Interviewer: The target is the protein-export protein SecB from Rhodospirillales: MPSLGGGPTTPEPVLPPLVLSTQYVRDLSFRVPGAPGVYAMQPLQPHVTVQLDVQARQAQENHPVFEVALLIKCSATTHRPAEGQEPPQTAFLLELAYCGIFTLQNVMQAAVEPLLLAECPRLLFPFARSVLADITREAGFPPVMLQPIDFVAMLQTRKLAQGTTAPAPDSQPEQDTGAAAPS

The starting minibinder is: MSFEDFEPFEGLDEEDERRYEELHAEYFRKYAAAIERIGDDISPEAKERYYRIYVELHLEERREFRAWLARRR

Here is the predicted structure of the unmutated complex.
């Protein structure tokens, strides 16, 4: 093997296009409006609904360094809504912003979006999943375990909602993104 | 492209998850090789082209993983 960084065989090193340097919890809110009664229920198995979003922002001006946030909101109710039953009560509410600092290396500006909005959140997801499970377990609930998520699919849904690929069928001011034909 | 192309894989055991990560690493390297810094082309056409490359490689990764899962039956 040629030596690192030396000799006539020093073509530009193959740098990873994406480097994660730091991970952190930026925001965390956890509340149990159903306390104390929810904890007396048998069995204690709330029905949990999860919303996910991804945001990216530049962390250093004029540098390819970004904060990517995986935003998770969980709403838990005492039971699943069903016909003929009393409306469910809120058990707990959780909001988490789990973030990482990413540096892009030798990436064309045109290629940045899928890295920030799909690849970065994929890398953060296992850690965010663990934080969520730990918090809910410590709060006395069965731990919430997020199912795997396809962040490319999330990005496509986001782009369709922005109307970048769907023509407006009639007048503006908004684009119709909800019924784009599958293909 | 249809919604079925993006459906999550369910019932994966530890070996399946290891294979999934191996495939993703392979396909991400293909994406990295397809992109390079050649200036500041920020046109909408360039963004769409690189987005399509990323999506196409992702779908190929998924097809290969589905085929691998099928062989394990």
């Amino acid at each position: 093997m040629p030596s690192l960084g030396g000799g006539p065989t020093t073509p530009e090193p193959v740098l990873p296009p994406l480097v994660l340097s730091t991970q952190y919890v930026r925001d965390l809110s956890f509340r149990v409006p159903g306390a104390p009664g929810v904890y007396a229920m048998q069995p204690l198995q709330p029905h949990v609904t999860v919303q996910l979003d991804v945001q990216a922002r530049q962390a250093q001006e004029n540098h390819p360094v970004f904060e990517v946030a995986l935003l998770i909101k969980c709403s838990a109710t005492t039971h699943r809504p069903a016909e003929g039953q009393e409306p469910p009560q809120t058990a707990f509410l959780l909001e988490l912003a789990y973030c990482g600092i990413f540096t892009l290396q030798n990436v064309m500006q045109a290629a940045v979006e899928p890295l920030l909005l799909a690849e970065c959140p994929r890398l953060l997801f296992p850690f965010a999943r663990s934080v969520l499970a730990d918090i809910t377990r410590e709060a006395g609930f069965p731990p919430v375990m997020l199912q795997p998520i396809d962040f490319v699919a999330m990005l496509q849904t986001r782009k369709l909602a922005q109307g970048t690929t769907a023509p407006a069928p009639d007048s503006q001011p908004e684009q119709d993104t909800g019924a784009a034909a599958p293909s | 492209m249809s919604f079925e192309d993006f459906e999550p894989f369910e019932g994966l055991d530890e070996e399946d998850e290891r294979r999934y990560e191996e495939l993703h690493a392979e396909y991400f390297r293909k994406y990295a090789a397809a992109i390079e810094r050649i200036g500041d082309d920020i046109s909408p056409e360039a963004k769409e082209r690189y987005y399509r490359i990323y999506v196409e490689l992702h779908l190929e990764e998924r097809r290969e993983f589905r085929a691998w899962l099928a062989r394990r039956r």

Designer: All structures and binding effects here are computed predictions, not measurements.

Interviewer: The first mutant changes binder phenylalanine 3 to glutamate, isoleucine 42 to proline and tyrosine 51 to leucine. In the loops, Phe3 has no steady partner and Ile42 touches target Gln109; Tyr51, on helix 2, meets target Leu155, Gln156 and Lys159. Is SecB predicted to be bound less tightly?

Designer: No, more tightly, so all three swaps carry forward. Leu51 keeps target Leu155 and Lys159, while Glu3 and Pro42 make no lasting contact. That doesn't explain the gain, and no single swap can take the credit.

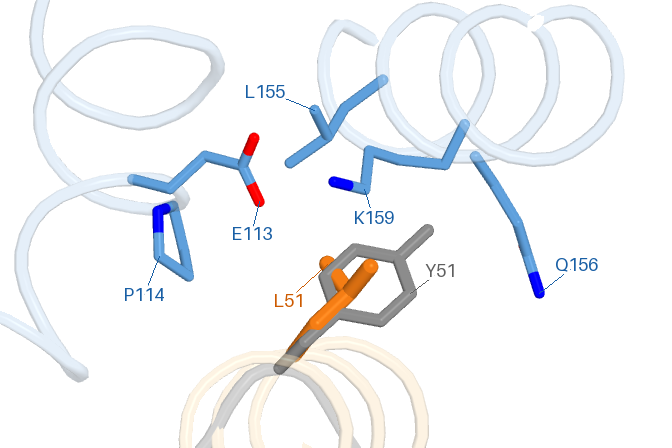
Tyrosine 51 to leucine, with the old side chain gray, the new one orange, and target residues including Leu155, Gln156 and Lys159 blue. In every panel, a dashed line is a polar contact in that particular model; some don't hold up in repeat predictions, and the text doesn't count them.

Interviewer: Binder Lys47, on helix 2, rests against target Ala110, near the like charge of target Lys159. True or false: lysine 47 to tyrosine would favor predicted binding over the best design so far.

Designer: False; it would disfavor it, so lysine stays. The tyrosine hydrogen-bonds to target Glu113 and touches Lys159, but the binder shifts and its His24 loses a hydrogen bond to target Arg122. That rearrangement may cost more than the new contacts provide.

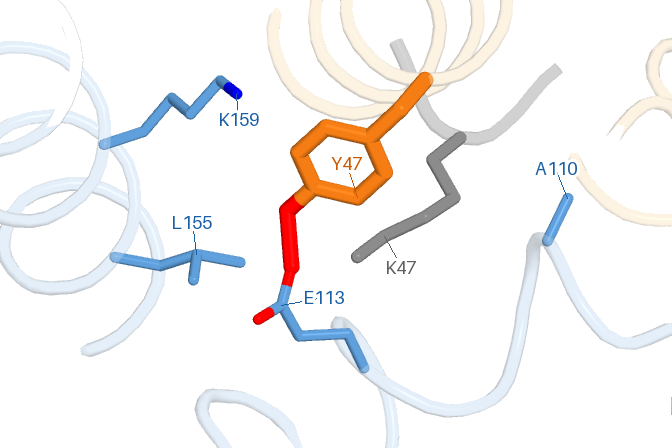
Lysine 47 to tyrosine, with target Ala110, Glu113, Leu155 and Lys159.

Interviewer: Binder Tyr20, on helix 1, has no steady contact with SecB. Your verdict on tyrosine 20 to glutamine: a help, a hindrance or neither?

Designer: A predicted help, and it is kept. Glutamine makes no steady contact either, so the interface offers no clear reason.

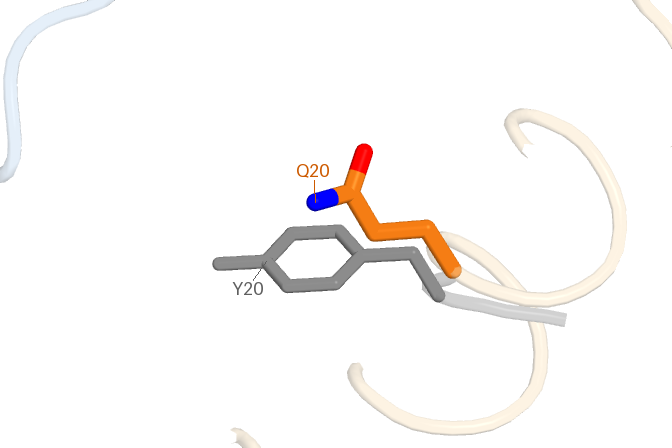
Tyrosine 20 to glutamine, with no target residue near enough to draw.

Interviewer: Next come isoleucine 35 to arginine and glutamate 36 to alanine on helix 1, with valine 55 to arginine on helix 2. Ile35 touches target Met108 and Ala111, Glu36 has no regular partner, and Val55 touches target Val152 and Gln156. Will modelled binding be looser?

Designer: Yes, far looser, with no reliable bound arrangement, so the swaps are dropped. Long, charged arginines may fit poorly against these largely nonpolar patches, though none of the swaps is isolated.

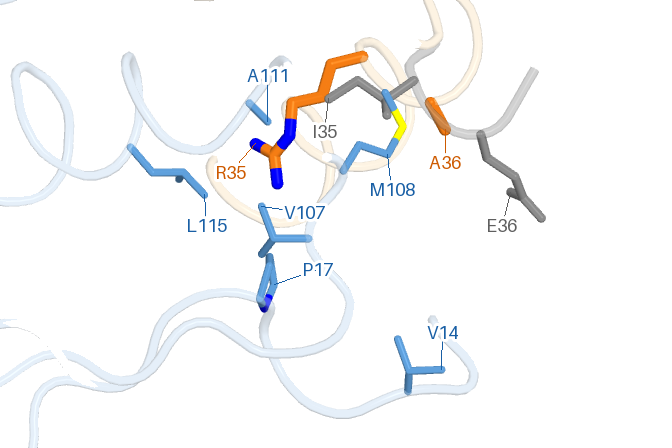
Isoleucine 35 to arginine and glutamate 36 to alanine, with target residues including Met108 and Ala111.

Interviewer: Binder Tyr50, on helix 2, lies against target Met108, Ala110 and Ala111. True or false: tyrosine 50 to isoleucine would favor binding.

Designer: False; predicted binding is about the same, and tyrosine stays. Isoleucine still covers both alanines, which suggests a nonaromatic hydrophobic group can serve here, despite some contacts lost elsewhere.

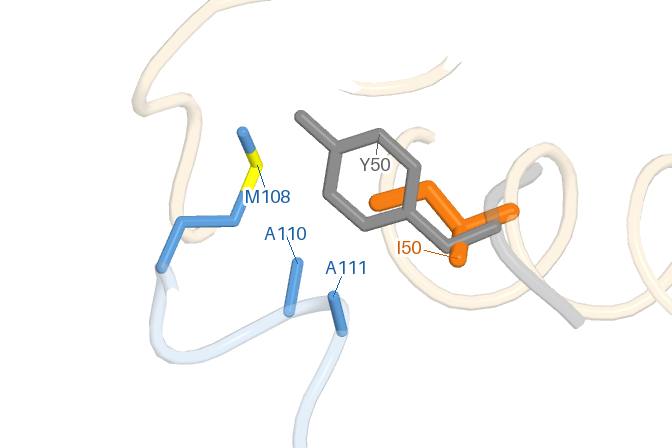
Tyrosine 50 to isoleucine, with target Met108, Ala110 and Ala111.

Interviewer: Binder Ala32, on helix 1, just grazes target Pro16. Is alanine 32 to lysine a help, a hindrance or neither?

Designer: A hindrance in the prediction, so alanine remains. Lysine finds no steady partner, while binder Ile35 loses target Ala111 and binder Tyr50 loses target Met108. The longer side chain may unsettle nearby packing.

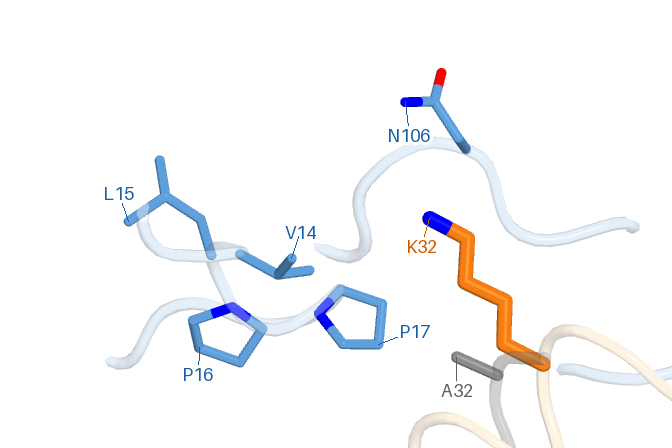
Alanine 32 to lysine, with target residues including Leu15, Pro16 and Pro17.

Interviewer: Binder His58, on helix 2, hydrogen-bonds to target Asp150 and nestles against it and Val152. Will SecB be held less tightly after histidine 58 to valine?

Designer: Yes, far less tightly by prediction, and the binder cannot be placed with confidence. Valine is shorter and its side chain cannot hydrogen-bond, so it probably removes an anchor. Histidine stays.

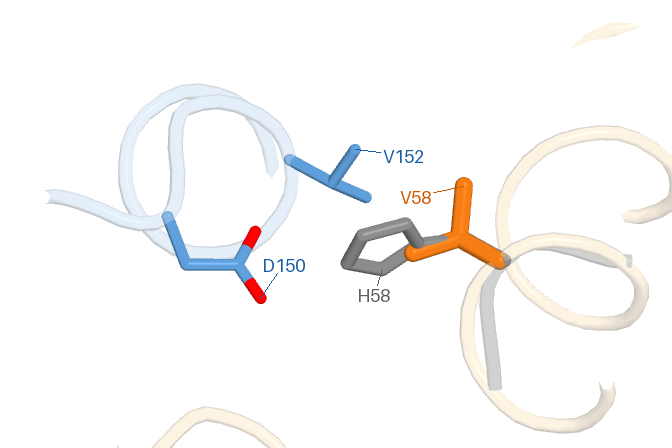
Histidine 58 to valine, laid onto the earlier design's pose, with target Asp150 and Val152.

Interviewer: On binder helix 2, Tyr54 touches target Pro114, Ala118 and Val152 and hydrogen-bonds to Glu119. Binder Val55 meets target Val152 and Gln156, and binder Arg62 forms a salt bridge with target Asp150. True or false: tyrosine 54 to methionine, valine 55 to methionine and arginine 62 to asparagine would together favor binding.

Designer: False; they are predicted to disfavor it greatly and are dropped. No dependable complex emerges. Methionine lacks tyrosine's ring and hydroxyl, and asparagine lacks arginine's charge; either loss could matter, but the effects can't be separated.

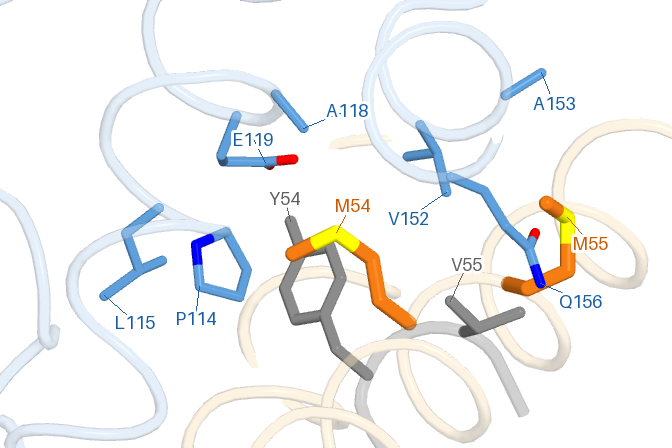
Tyrosine 54 to methionine and valine 55 to methionine, with target residues including Pro114, Glu119, Val152 and Gln156.

Interviewer: Back to binder His58, against target Asp150 and Val152. What is your verdict on histidine 58 to tyrosine?

Designer: A large predicted hindrance, so it is not kept. Tyrosine retains both partners and the hydrogen bond, so the local contacts don't explain it. The bigger ring may disturb the fit elsewhere, as binder Pro8 loses target Pro148 and binder Val55 loses target Val152.

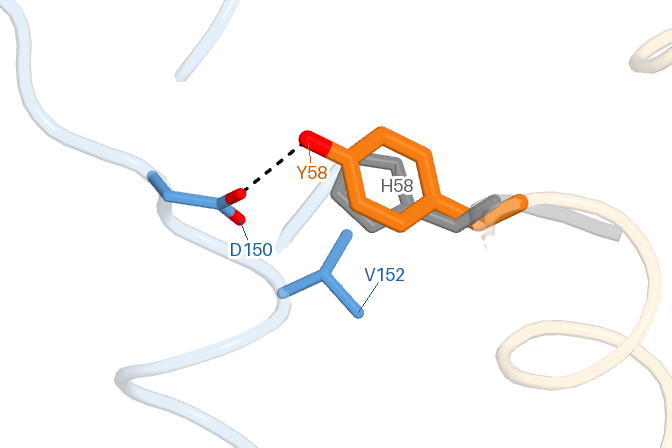
Histidine 58 to tyrosine, with target Asp150 and Val152.

Interviewer: And histidine 58 to aspartate, at that same hydrogen bond to target Asp150? Will binding be weaker?

Designer: Yes, computed binding is much weaker, and histidine stays. Aspartate still touches target Val152 but puts a negative charge beside Asp150, making repulsion likely. Binder Phe6 also loses target Val152 and Ala153.

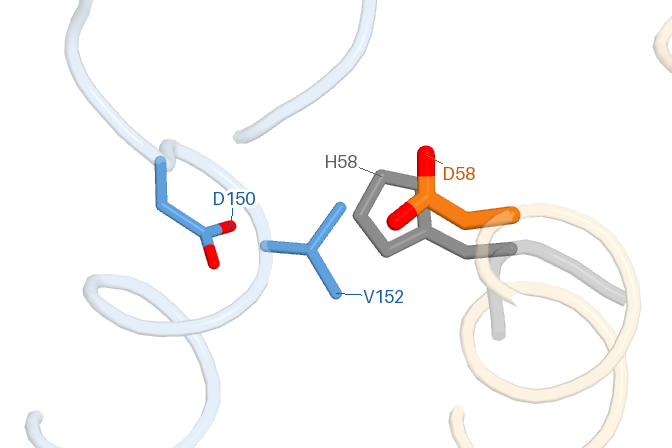
Histidine 58 to aspartate, with target Asp150 and Val152.

Interviewer: Binder Ile35 sits against target Met108 and Ala111. True or false: isoleucine 35 to alanine would favor binding.

Designer: True, as predicted binding improves, making this the best design so far. Alanine keeps only Met108, and the binder shifts: its Asp40 gains a hydrogen bond to the backbone of target Gln109, and its Tyr50 reaches target Pro114. Binder Tyr31 gives up its bond to the backbone of target Ala111. The smaller side chain seems to permit a better overall seating.

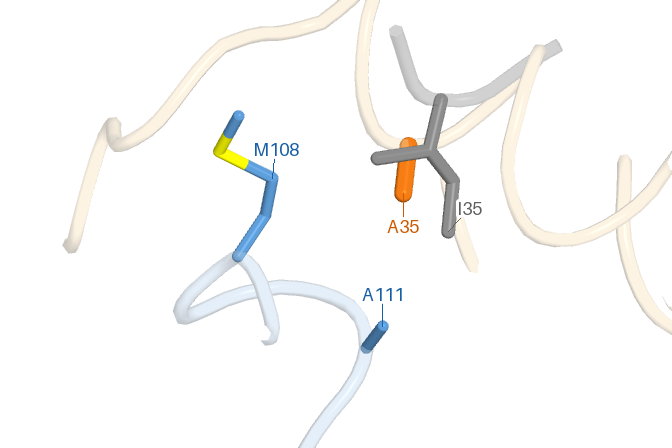
Isoleucine 35 to alanine, with target Met108 and Ala111.

Interviewer: Now take histidine 24 to arginine, tyrosine 54 to leucine and valine 55 to proline. His24, on helix 1, hydrogen-bonds to target Glu119 and Arg122; Tyr54 touches target Pro114, Ala118 and Val152; Val55 meets target Gln156. Help, hindrance or neither?

Designer: A severe predicted hindrance, with no trustworthy placement, so none carries forward. Proline may distort helix 2, and arginine may be repelled by target Arg122, but the blame can't be assigned.

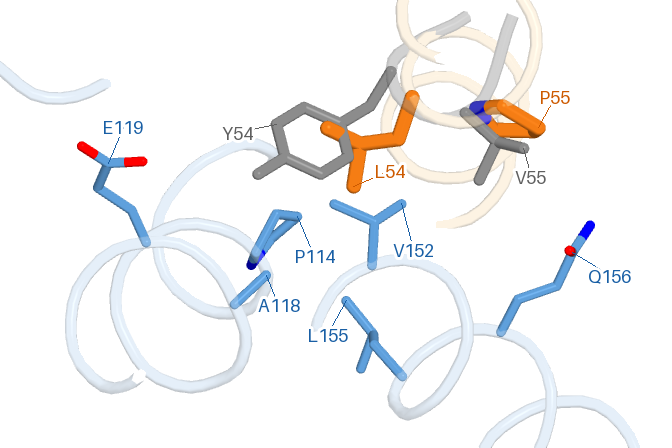
Tyrosine 54 to leucine and valine 55 to proline, laid onto the earlier design's pose, with target residues including Pro114, Ala118, Val152 and Gln156.

Interviewer: Binder Leu51 touches target Leu155 and Lys159. Will SecB be bound less tightly after leucine 51 to tyrosine, restoring the starting residue?

Designer: No, about equally tightly in the prediction, so leucine stays. Tyrosine adds hydrogen bonds to target Gln156, but binder Val55 loses that residue and binder Tyr54 loses target Ala118. The gains and losses may cancel.

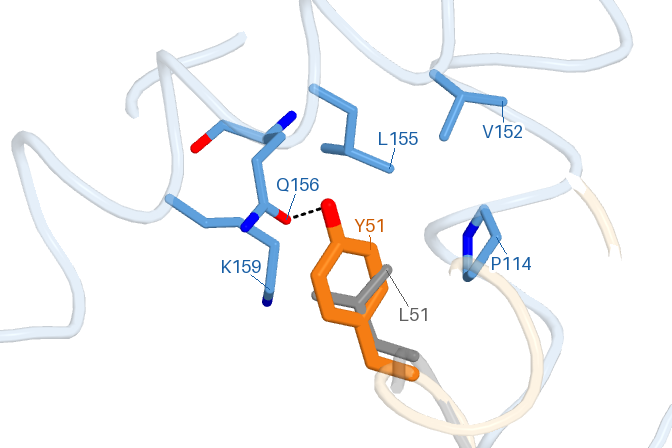
Leucine 51 to tyrosine, with target residues including Leu155, Gln156 and Lys159.

Interviewer: Binder Tyr50 now covers target Ala110, Ala111 and Pro114. True or false: tyrosine 50 to arginine would favor binding.

Designer: False; it would strongly disfavor modelled binding, and tyrosine remains. Arginine keeps both alanines and hydrogen-bonds to the backbone of Ala110, but loses Pro114. The binder shifts, breaking its Asp40 bond to target Gln109. This nonpolar patch probably suits a hydrophobic group better than a charge.

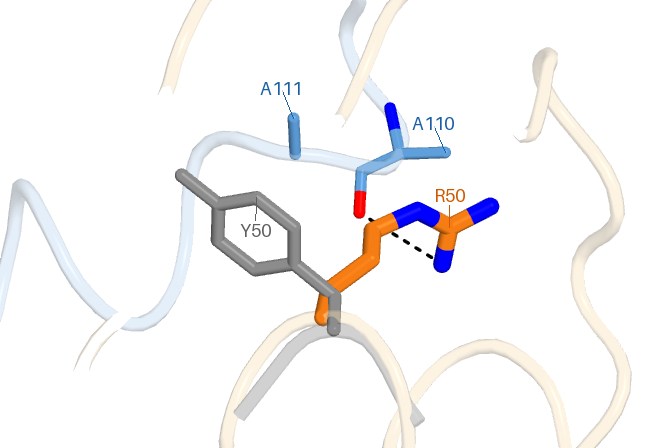
Tyrosine 50 to arginine, with the old binder laid onto the new pose beside target Ala110 and Ala111.

Interviewer: Binder Phe6, in a loop, touches target Asp150 and Ala153; binder His24 bonds to target Glu119 and Arg122; and Tyr50 covers that nonpolar patch. Your verdict on phenylalanine 6 to histidine, histidine 24 to serine and tyrosine 50 to tryptophan?

Designer: A major predicted hindrance, leaving the bound position uncertain, so all are discarded. Serine may be too short to reach histidine's partners and tryptophan too bulky, though any of the swaps could contribute.

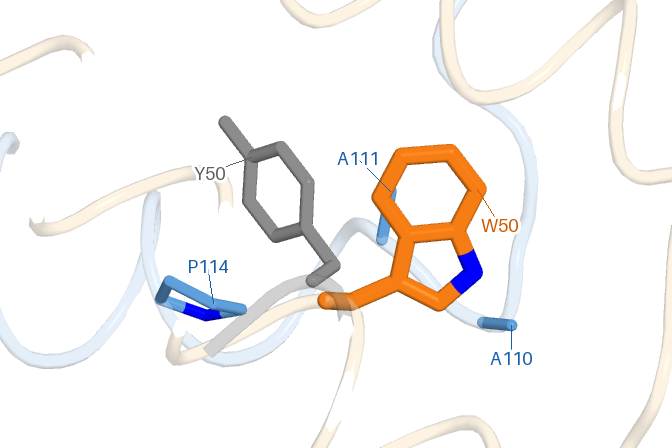
Tyrosine 50 to tryptophan, with target Ala110, Ala111 and Pro114.

Interviewer: Another mutant combines phenylalanine 6 to histidine with glutamate 36 to isoleucine and glycine 39 to valine. Phe6 lies on target Asp150 and Ala153; Glu36 now touches target Met108, which binder loop residue Gly39 only brushes. Will binding be looser?

Designer: Yes, it is expected to be far looser, and these are dropped too. No convincing complex forms in the prediction. Valine might strain a loop that needs glycine's flexibility, or Phe6's hydrophobic ring may be missed; neither is tested alone.

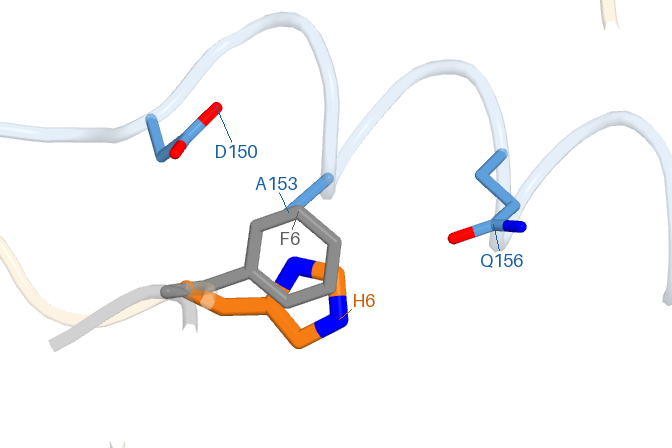
Phenylalanine 6 to histidine, laid onto the earlier design's pose, with target Asp150, Ala153 and Gln156.

Interviewer: Binder Pro8, in a loop, leans on target Pro148. True or false: proline 8 to aspartate would favor binding.

Designer: False; computed binding is essentially unaffected, and proline stays. Aspartate has no steady partner, suggesting the proline contact contributes little.

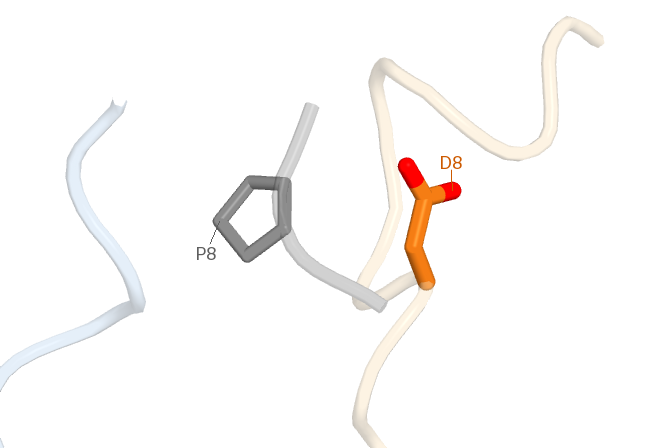
Proline 8 to aspartate, with the old binder laid onto the new pose and no target residue near enough to draw.

Interviewer: Binder Ala35 touches target Met108. Is alanine 35 to valine a help, a hindrance or neither?

Designer: A predicted hindrance, so alanine stays. Valine adds target Ala111, but the binder shifts, its Asp40 losing target Met108 and Gln109 and its Tyr50 losing target Pro114. Like isoleucine, branched valine seems to prevent the seating that alanine allows.

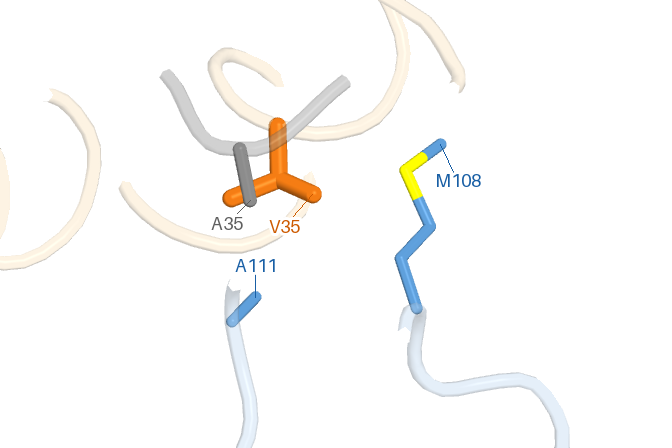
Alanine 35 to valine, with target Met108 and Ala111.

Interviewer: Which design ranks best overall?

Designer: The one carrying phenylalanine 3 to glutamate, tyrosine 20 to glutamine, isoleucine 35 to alanine, isoleucine 42 to proline and tyrosine 51 to leucine. It is predicted to bind far better than the start, with a confidently modelled interface.

Its sequence is: MSEEDFEPFEGLDEEDERRQEELHAEYFRKYAAAAERIGDDPSPEAKERYLRIYVELHLEERREFRAWLARRR

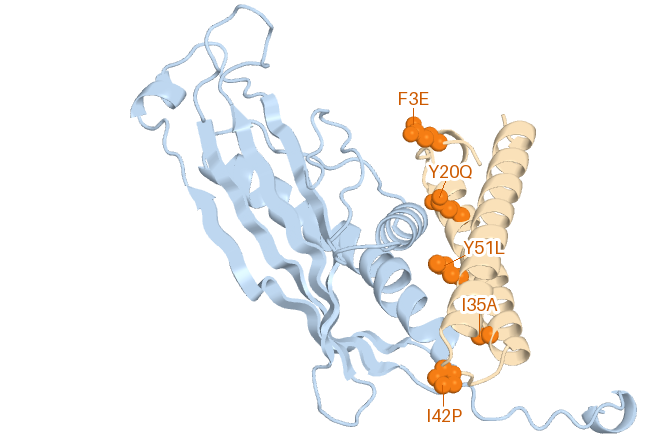
The whole final complex, with the target pale blue, the binder pale orange and side chains that differ from the start as orange spheres.

Interviewer: What does this target want from a binder?

Designer: The predictions favor histidine at binder position 58, against target Asp150 and Val152; valine, tyrosine and aspartate all fare far worse. They favor a small alanine at 35 beside target Met108, and a hydrophobic side chain at 50 over target Ala110 and Ala111. At 51, leucine and tyrosine serve about equally.

The favored interface also keeps binder Glu21 paired with target Arg122, His24 with target Glu119 and Arg122, and Arg62 with target Asp150, while the binder's Phe6, Phe28 and Tyr54 supply aromatic packing. No single swap measures their individual worth.

The predictions argue against lysine at binder position 32, branched residues at 35, tyrosine at 47 and arginine at 50. Extra contacts at one position often come with losses elsewhere, so judge each swap by how the whole binder sits.